# Side-chain chemistry of a minibinder against a flavodoxin-like protein

The site on this flavodoxin-like domain-containing protein poses a problem of mixed chemistry. Hydrophobic side chains lie among histidines and charges of both signs, so a binder must cover nonpolar surface while satisfying the polar groups around it. All structures and outcomes here are computed, and however reasonable the effects on binding seem, none has been measured.

Target sequence, possibly one domain of the protein: MRTLVVYSSRTGNTKKVADVIYGVMPEGSIFAPIEDDPSFEDYDFVALGFWVDKGTPDKKAQEYMRKITGAKVGLFMTLGADPDSEHANDCMKRAEGLVRSDNDLIGHFISQGKVAPKLIKMFEKLPLDHPHALTPKRVAMHERASTHPDQEDLRNAGAAFKEMLAKM

Starting binder: SRADLEREIEDEILERHIAAYVRSKDPSASEEERARGEARAARLTRKLNAFGGNFGDPYPYLE

Predicted starting complex, target first:
Amino acid sequence: MRTLVVYSSRTGNTKKVADVIYGVMPEGSIFAPIEDDPSFEDYDFVALGFWVDKGTPDKKAQEYMRKITGAKVGLFMTLGADPDSEHANDCMKRAEGLVRSDNDLIGHFISQGKVAPKLIKMFEKLPLDHPHALTPKRVAMHERASTHPDQEDLRNAGAAFKEMLAKM
Amino acid sequence: SRADLEREIEDEILERHIAAYVRSKDPSASEEERARGEARAARLTRKLNAFGGNFGDPYPYLE
């Protein structure tokens, strides 16, 4: 089995998850950043990673997802919200919608990731009625996210993709 | 890269949106100044959405 692990990452969260997933792939599997625009055609399985930008896969990931066809795909996603939240589920559904009609979607994995401190600092200025205001609940969420992806997330990512490989 | 440049532009638009929104709620500003801030913030929201996604989403969206 030949696999491709391709990922889009800005601040490193998605790359950390991609590294672990690559580590459980068969020998001879390829690891590439999405900027390399790797061909998907020569692989039995594509592990495709992205981060969430305003509720959807980041722009680089969306561009790649729109081109992929005829592949077996596993998705992995990082975001600042809790992985079991309605928001995380909605984001993954949007991502699946980009690939599901033209590919065989084998599974997915969601990890929380640290939100960039620069962004949090910019939002400090917002009044409480703004959707991105730093309410106490939002601050607590950013604090929970600040240690993620952690070792448990990384272990679970590897296990999830090993399970996907076993289904094939 | 073009994607990296587009992100830098989007970050600048986000900073401008935040400043306009803060102005729109500033009690020390005139009603006219607050209204201009509100209009500018709404316009900048549309610019942010042009980069994809929905800026009004209440959850953080960077990785």

The 63-residue binder meets the target through its first helix and a C-terminal loop. Each round applies script-chosen changes to the best design so far, called the working design, and is judged against it.

## Round 1: Y21P + Y59F

Binder Tyr21 lies against target Pro127, Asp129 and His130, hydrogen-bonding to the aspartate, while loop residue Tyr59 touches target His87 and Met141. Predicted affinity falls sharply, and no reliable complex emerges. Proline probably disrupts the first helix, although the lost Tyr59 hydroxyl may also matter.

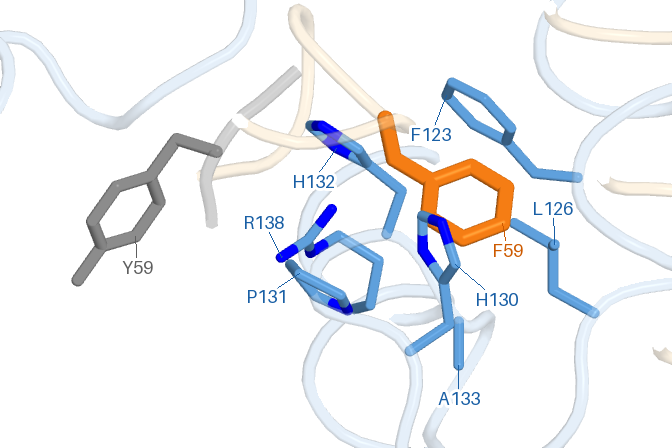
Y59F overlaid on the earlier pose near target His130, His132 and Arg138, with the old side chain gray, the new one orange and target residues blue. Only one of the repeated predictions is pictured each time, with dashes for its possible hydrogen bonds; a bond that most other predictions lack is treated as absent in the text.

## Round 2: D4Y + G53P + L62V

Binder Asp4 forms a salt bridge with target Lys60, Gly53 grazes the target, and Leu62 rests on target Trp51 and Leu119. The combination is computed to be unfavorable. Tyr4 and Pro53 find no lasting partner, and Val62 moves to target Val52 and Val115. Binder Gly52 and Asn54 lose their backbone bonds to target Lys54, perhaps because proline constrains the loop.

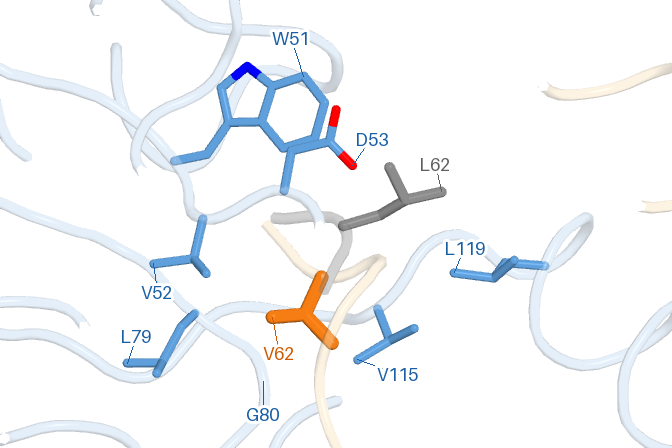
L62V among target Trp51, Val52, Val115 and Leu119.

## Round 3: E10L + E15D

In the first helix, binder Glu10 pairs with target Lys54 near the like-charged Asp53, and Glu15 leans on target Met122. These changes are predicted to weaken binding greatly, leaving no credible pose. Leucine cannot form the salt bridge, and aspartate is shorter and less suited to a helix, so either could be responsible.

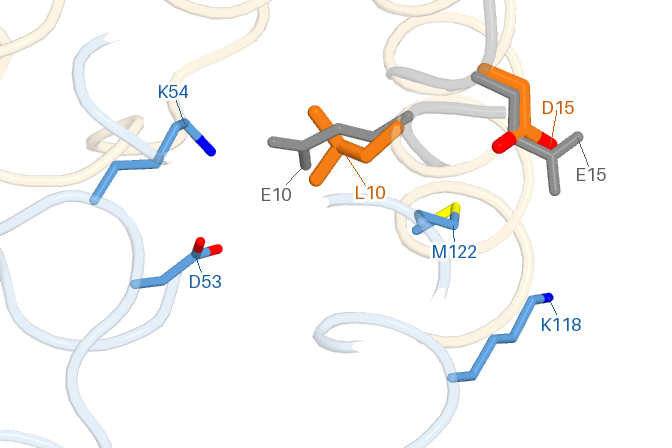
E10L + E15D overlaid on the earlier pose, with target Asp53, Lys54, Lys118 and Met122.

## Round 4: L14W + F51E

Binder Leu14 sits on target Met122 and Phe123, whereas Phe51, in the second helix, only brushes target Lys54 and Lys59. Predicted affinity falls. Trp14 additionally reaches target Leu119 and His132, but Glu51 makes no stable contact, and binder Ala3 and Asp4 release target Lys60. The bulky indole may displace the helix, or glutamate may be a poor substitute for the nonpolar ring.

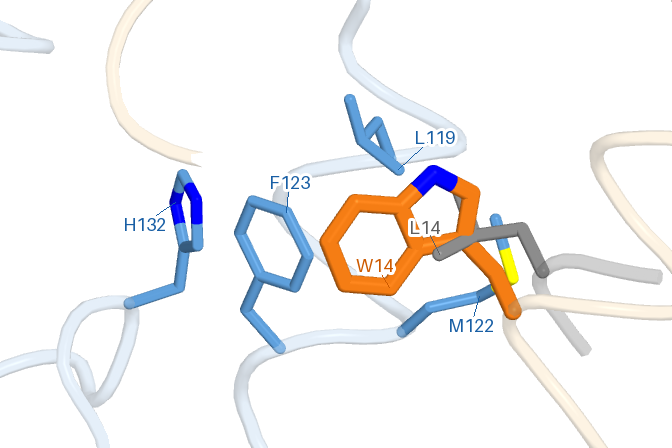
L14W beside target Leu119, Met122, Phe123 and His132.

## Round 5: I18M + F55W

Binder Ile18 nestles among target Met122, Phe123, Lys125 and Leu126. Phe55 touches target Lys54, His130 and His132, with a backbone bond to the last. The pair is computed to be strongly unfavorable, and the binder cannot be placed with confidence. Both replacements remain hydrophobic, which suggests that shape matters at one or both positions.

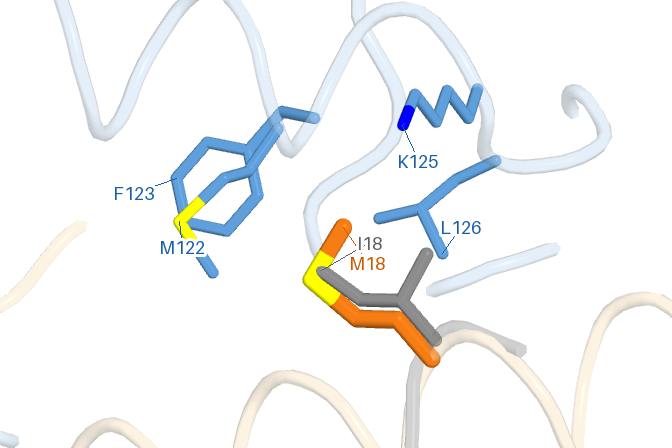
I18M with target Met122, Phe123, Lys125 and Leu126.

## Round 6: G56N + D57N

In the binder loop, Gly56 skims target Pro131, and Asp57 hydrogen-bonds to target His87 and, through its backbone, to His132. The changes are predicted to strengthen binding, and both enter the working design. Asn56 settles against target Pro131, while Asn57 retains only glancing contacts. The added packing or the removal of a charge may outweigh the lost hydrogen bonds.

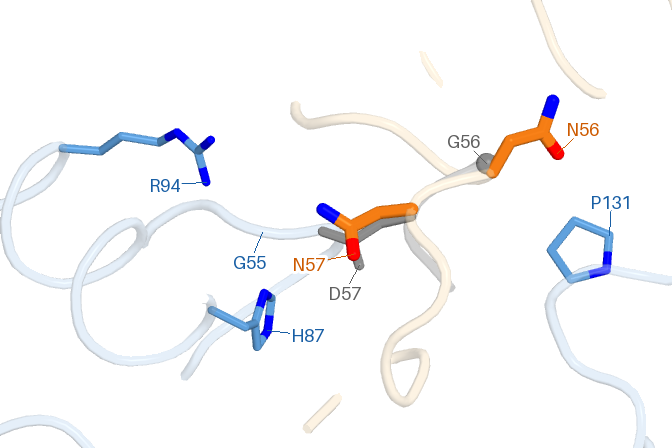
G56N + D57N near target Gly55, His87, Arg94 and Pro131.

## Round 7: D4E + F55L

Binder Asp4 pairs with target Lys60, and Phe55 lies against target Lys54, His130 and His132. A large fall in predicted affinity follows. The pose shifts, and neither new residue holds a contact. With round 5, this suggests that the histidines suit a flat ring of phenylalanine's size, though neither round tests position 55 alone.

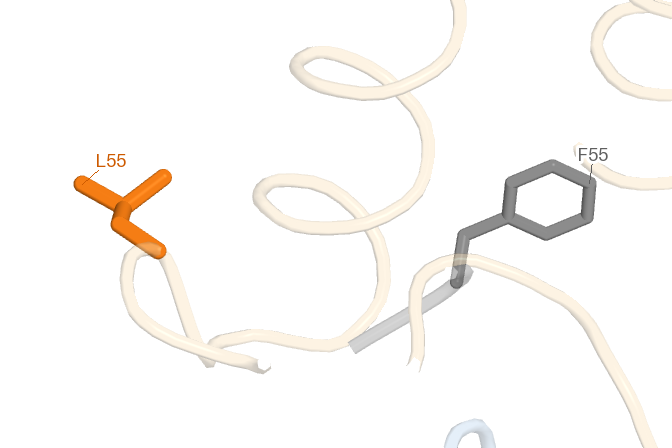
F55L, with the old binder overlaid on the new pose and no target residue near enough to draw.

## Round 8: A3L + Y21W + L48E

Binder Ala3 touches target Lys60, Tyr21 hydrogen-bonds to target Asp129, and Leu48 of the second helix just reaches target Lys54. Together the changes are predicted to weaken binding. Leu3 adds contact with target Glu63, and Glu48 has no steady partner. Trp21 keeps target Pro127 and His130 but loses Asp129, and binder His17 and Lys25 lose their bonds to the same target loop. That disrupted polar network is a plausible cause.

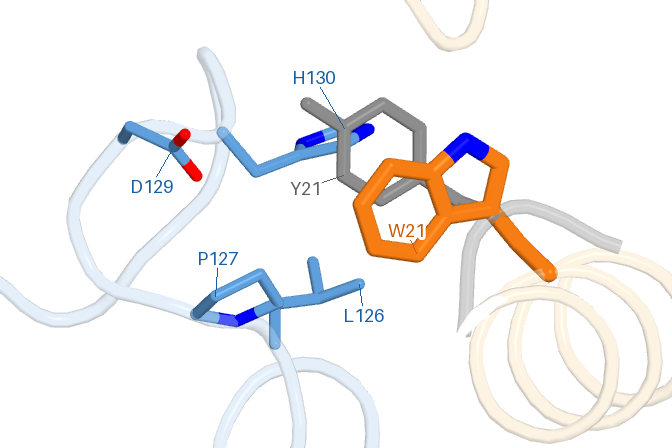
Y21W beside target Leu126, Pro127, Asp129 and His130.

## Round 9: I18P + F51Y

Binder Ile18 covers the patch around target Met122 and Leu126, while Phe51 lies at the margin near target Lys54. The result is computed to be highly unfavorable, with no dependable pose. Proline is the likelier cause, since it removes a branched side chain and a backbone hydrogen-bond donor in mid-helix.

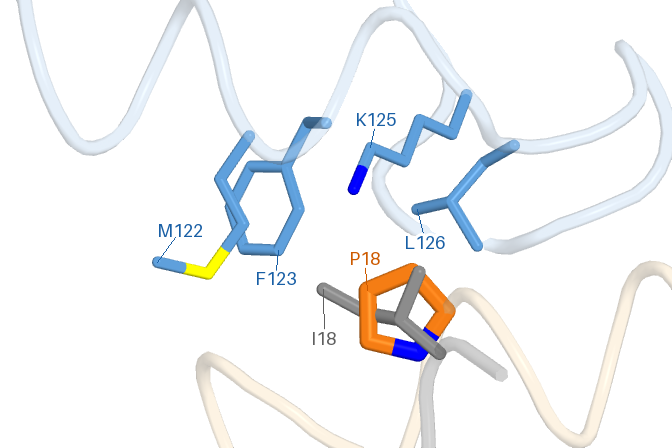
I18P overlaid on the earlier pose, with target Met122, Phe123, Lys125 and Leu126.

## Round 10: Y21F + Y61W + E63D

Binder Tyr21 bonds to target Asp129, and Tyr61 touches target Lys54, Leu119, Phe123 and His132. The terminal Glu63 now hydrogen-bonds to target Val52, Gly80, Ala81 and His87. Predicted affinity declines. Trp61 adds target Trp51 and Asp53, and Asp63 relocates to the target loop around Ser9 and Thr11. Phe21 lacks the hydroxyl for Asp129, echoing round 8, but the rearranged tail could also carry the cost.

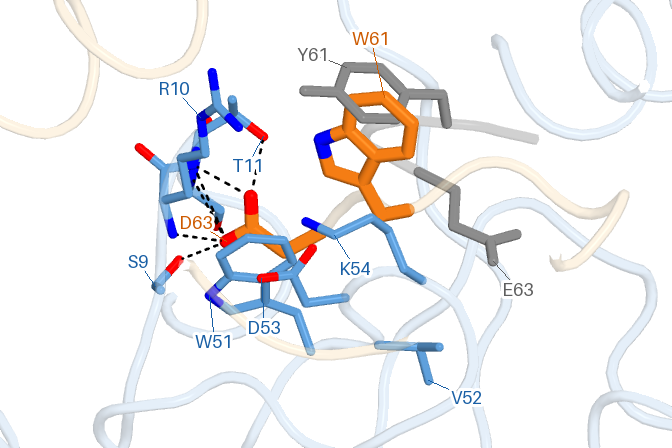
Y61W + E63D near target Ser9, Arg10, Thr11, Trp51 and Lys54, with the old binder overlaid on the new pose.

## Round 11: I18T + E63F

Binder Ile18 spans target Met122, Phe123, Lys125 and Leu126, and Glu63 makes polar contacts around target Gly80 and His87. This pair is computed to be unfavorable. Thr18 keeps only target Met122 and Leu126, while Phe63 trades its hydrogen bonds for contact with target Val115. The loss may reflect thinner coverage of the hydrophobic patch, a less anchored tail, or both.

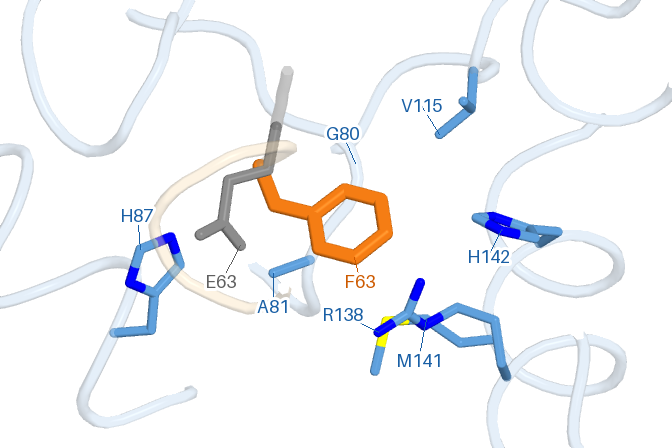
E63F near target Gly80, His87, Val115 and Arg138, with the old binder overlaid on the new pose.

## Round 12: R7Q + Y61Q

Binder Arg7 forms a salt bridge with target Asp53 despite the nearby target Arg10, and Tyr61 lies across target Lys54, Leu119, Phe123 and His132. The changes are predicted to weaken binding. Gln7 hydrogen-bonds to target Arg10 but gives up Asp53, and Gln61 retains only target Lys54. Glutamine appears unable to replace the charge, the aromatic surface, or both.

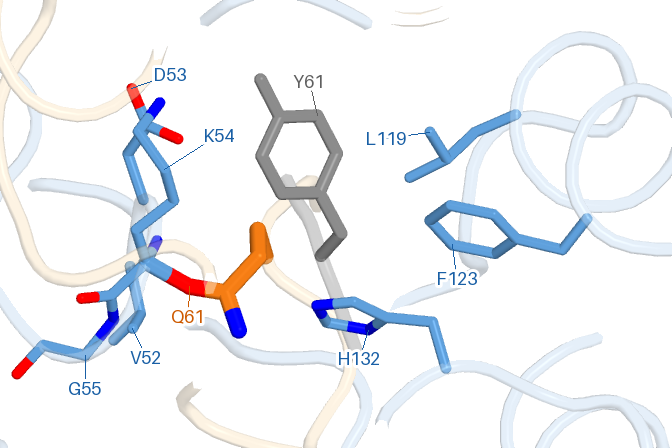
Y61Q among target Lys54, Leu119, Phe123 and His132.

## Round 13: D11Y + P60Y

Binder Asp11 by now only grazes target Arg10, and Pro60 rests on target Arg138, Met141 and His142. Predicted affinity rises, and both changes are carried forward. Tyr11 covers target Leu119 and Met122, plausibly extending the hydrophobic interface. Tyr60 turns to target Lys54, while binder Leu62 takes over target Arg138 and Met141 and bonds to the backbone of target Gly80. Binder Gly52 and Asn54 again lose their bonds to target Lys54, so these seem dispensable in this arrangement.

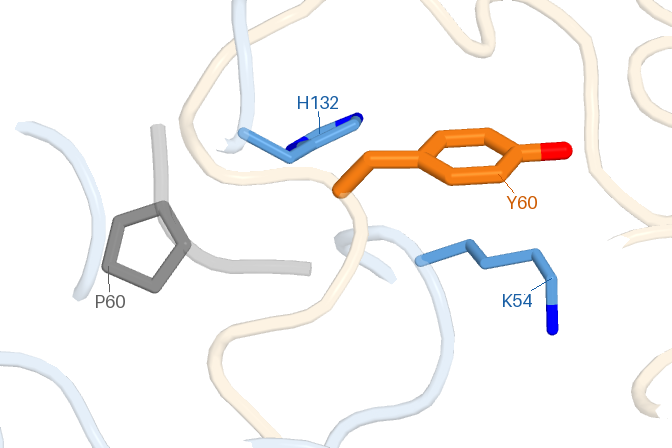
P60Y near target Lys54 and His132, with the old binder overlaid on the new pose.

## Round 14: L14V + A50L + Y60R

Binder Leu14 touches target Met122 and Phe123, Ala50 in the second helix has no regular target contact, and Tyr60 leans on target Lys54. The set is computed to be favorable and becomes the working design. Val14 keeps both partners, and Leu50 stays off the interface. Arg60 gains a backbone-to-backbone hydrogen bond with target Lys54, against which binder Glu10 now also packs. A better fit around this lysine may explain the gain, although no change is isolated.

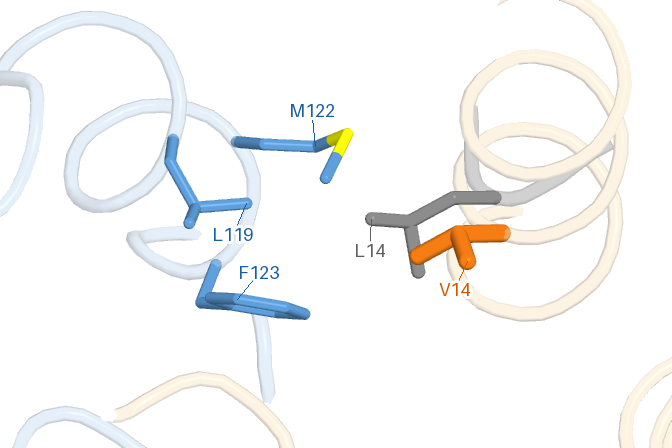
L14V with target Leu119, Met122 and Phe123.

## Round 15: L62Y + E63H

Binder Leu62 touches target Gly80, Ala81, Arg138 and Met141. Glu63 now pairs with target Arg10 and lies against target Trp51 and Leu119, close to the like-charged Asp53. Predicted affinity is essentially unchanged, and the working design stands. Tyr62 exchanges target Met141 for His142, and His63 replaces the salt bridge with a hydrogen bond to target Asp53. Both keep their backbone bonds to target Gly80, which may explain the tolerance.

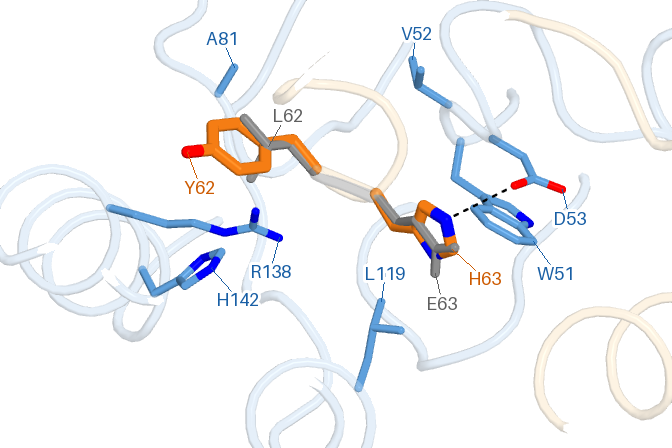
L62Y + E63H among target Trp51, Asp53, Ala81, Arg138 and His142.

## Round 16: R7E + F51E

Binder Arg7 bridges to target Asp53 and lies along target Arg10 and Trp51, while Phe51 lightly touches target Lys54. Predicted affinity drops steeply. Glu7 forms a salt bridge with target Arg10 but loses Asp53 and Trp51, and Glu51 remains marginal. Binder Arg60 also loses its backbone bond to target Lys54. The new ion pair seems a poor exchange, though F51E, also present in round 4, may contribute.

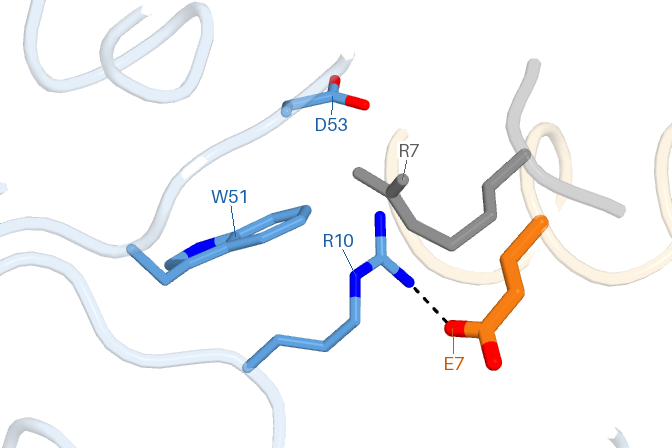
R7E with target Arg10, Trp51 and Asp53.

## Round 17: R7Q + F51Y

The starting contacts are the same: binder Arg7 with target Arg10, Trp51 and Asp53, and Phe51 faintly with target Lys54. These changes are predicted to weaken binding. Gln7 hydrogen-bonds to target Arg10, Tyr51 stays peripheral, and binder Arg60 again loses its backbone bond. Every replacement of Arg7 forfeits target Asp53, which suggests that this salt bridge matters, although each comes with another change.

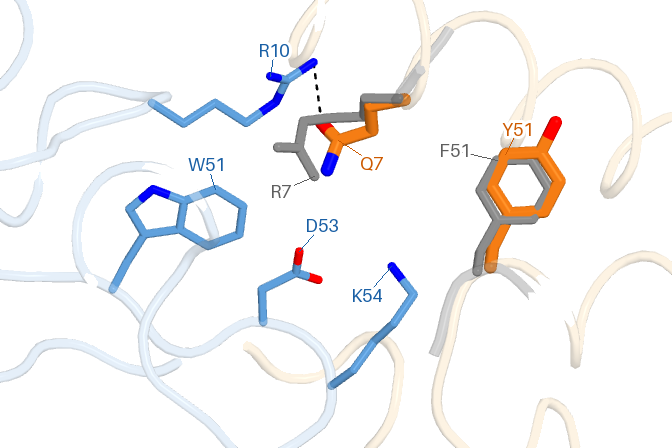
R7Q + F51Y near target Arg10, Trp51, Asp53 and Lys54.

## What the target asks of a binder

The best design is that of round 14, carrying D11Y + L14V + A50L + G56N + D57N + P60R. Its modelled interface is confident, and its predicted affinity is far above that of the start.

Final binder: SRADLEREIEYEIVERHIAAYVRSKDPSASEEERARGEARAARLTRKLNLFGGNFNNPYRYLE

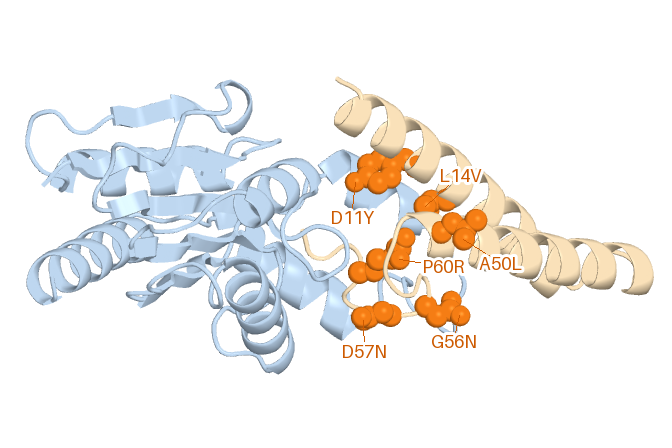
The final complex, with the target pale blue, the binder pale orange and side chains that differ from the start as orange spheres.

Because the changes come in groups, each positional preference is an inference. The predictions favor a nonpolar helix face over target Leu119, Met122, Phe123 and Leu126, built from tyrosine at binder position 11, a compact aliphatic residue at 14 and isoleucine at 18. Polar contacts flank it, with binder Arg7 and Glu10 meeting target Asp53 and Lys54, and binder His17, Tyr21 and Lys25 engaging target Asp129 and His130.

In the binder loop, they favor Phe55 against target His130 and His132, asparagines at 56 and 57, and Tyr61 against target Leu119 and Phe123. Backbone bonds run from binder Arg60 to target Lys54 and from positions 62 and 63 to target Gly80, where some side-chain variation is tolerated. The predictions argue against proline within the first helix, tryptophan at 14, resizing Phe55, and removing the charge at 7, the hydroxyl at 21 or the ring at 61. Binder Phe51 also seems best retained, for reasons its slight target contacts do not explain.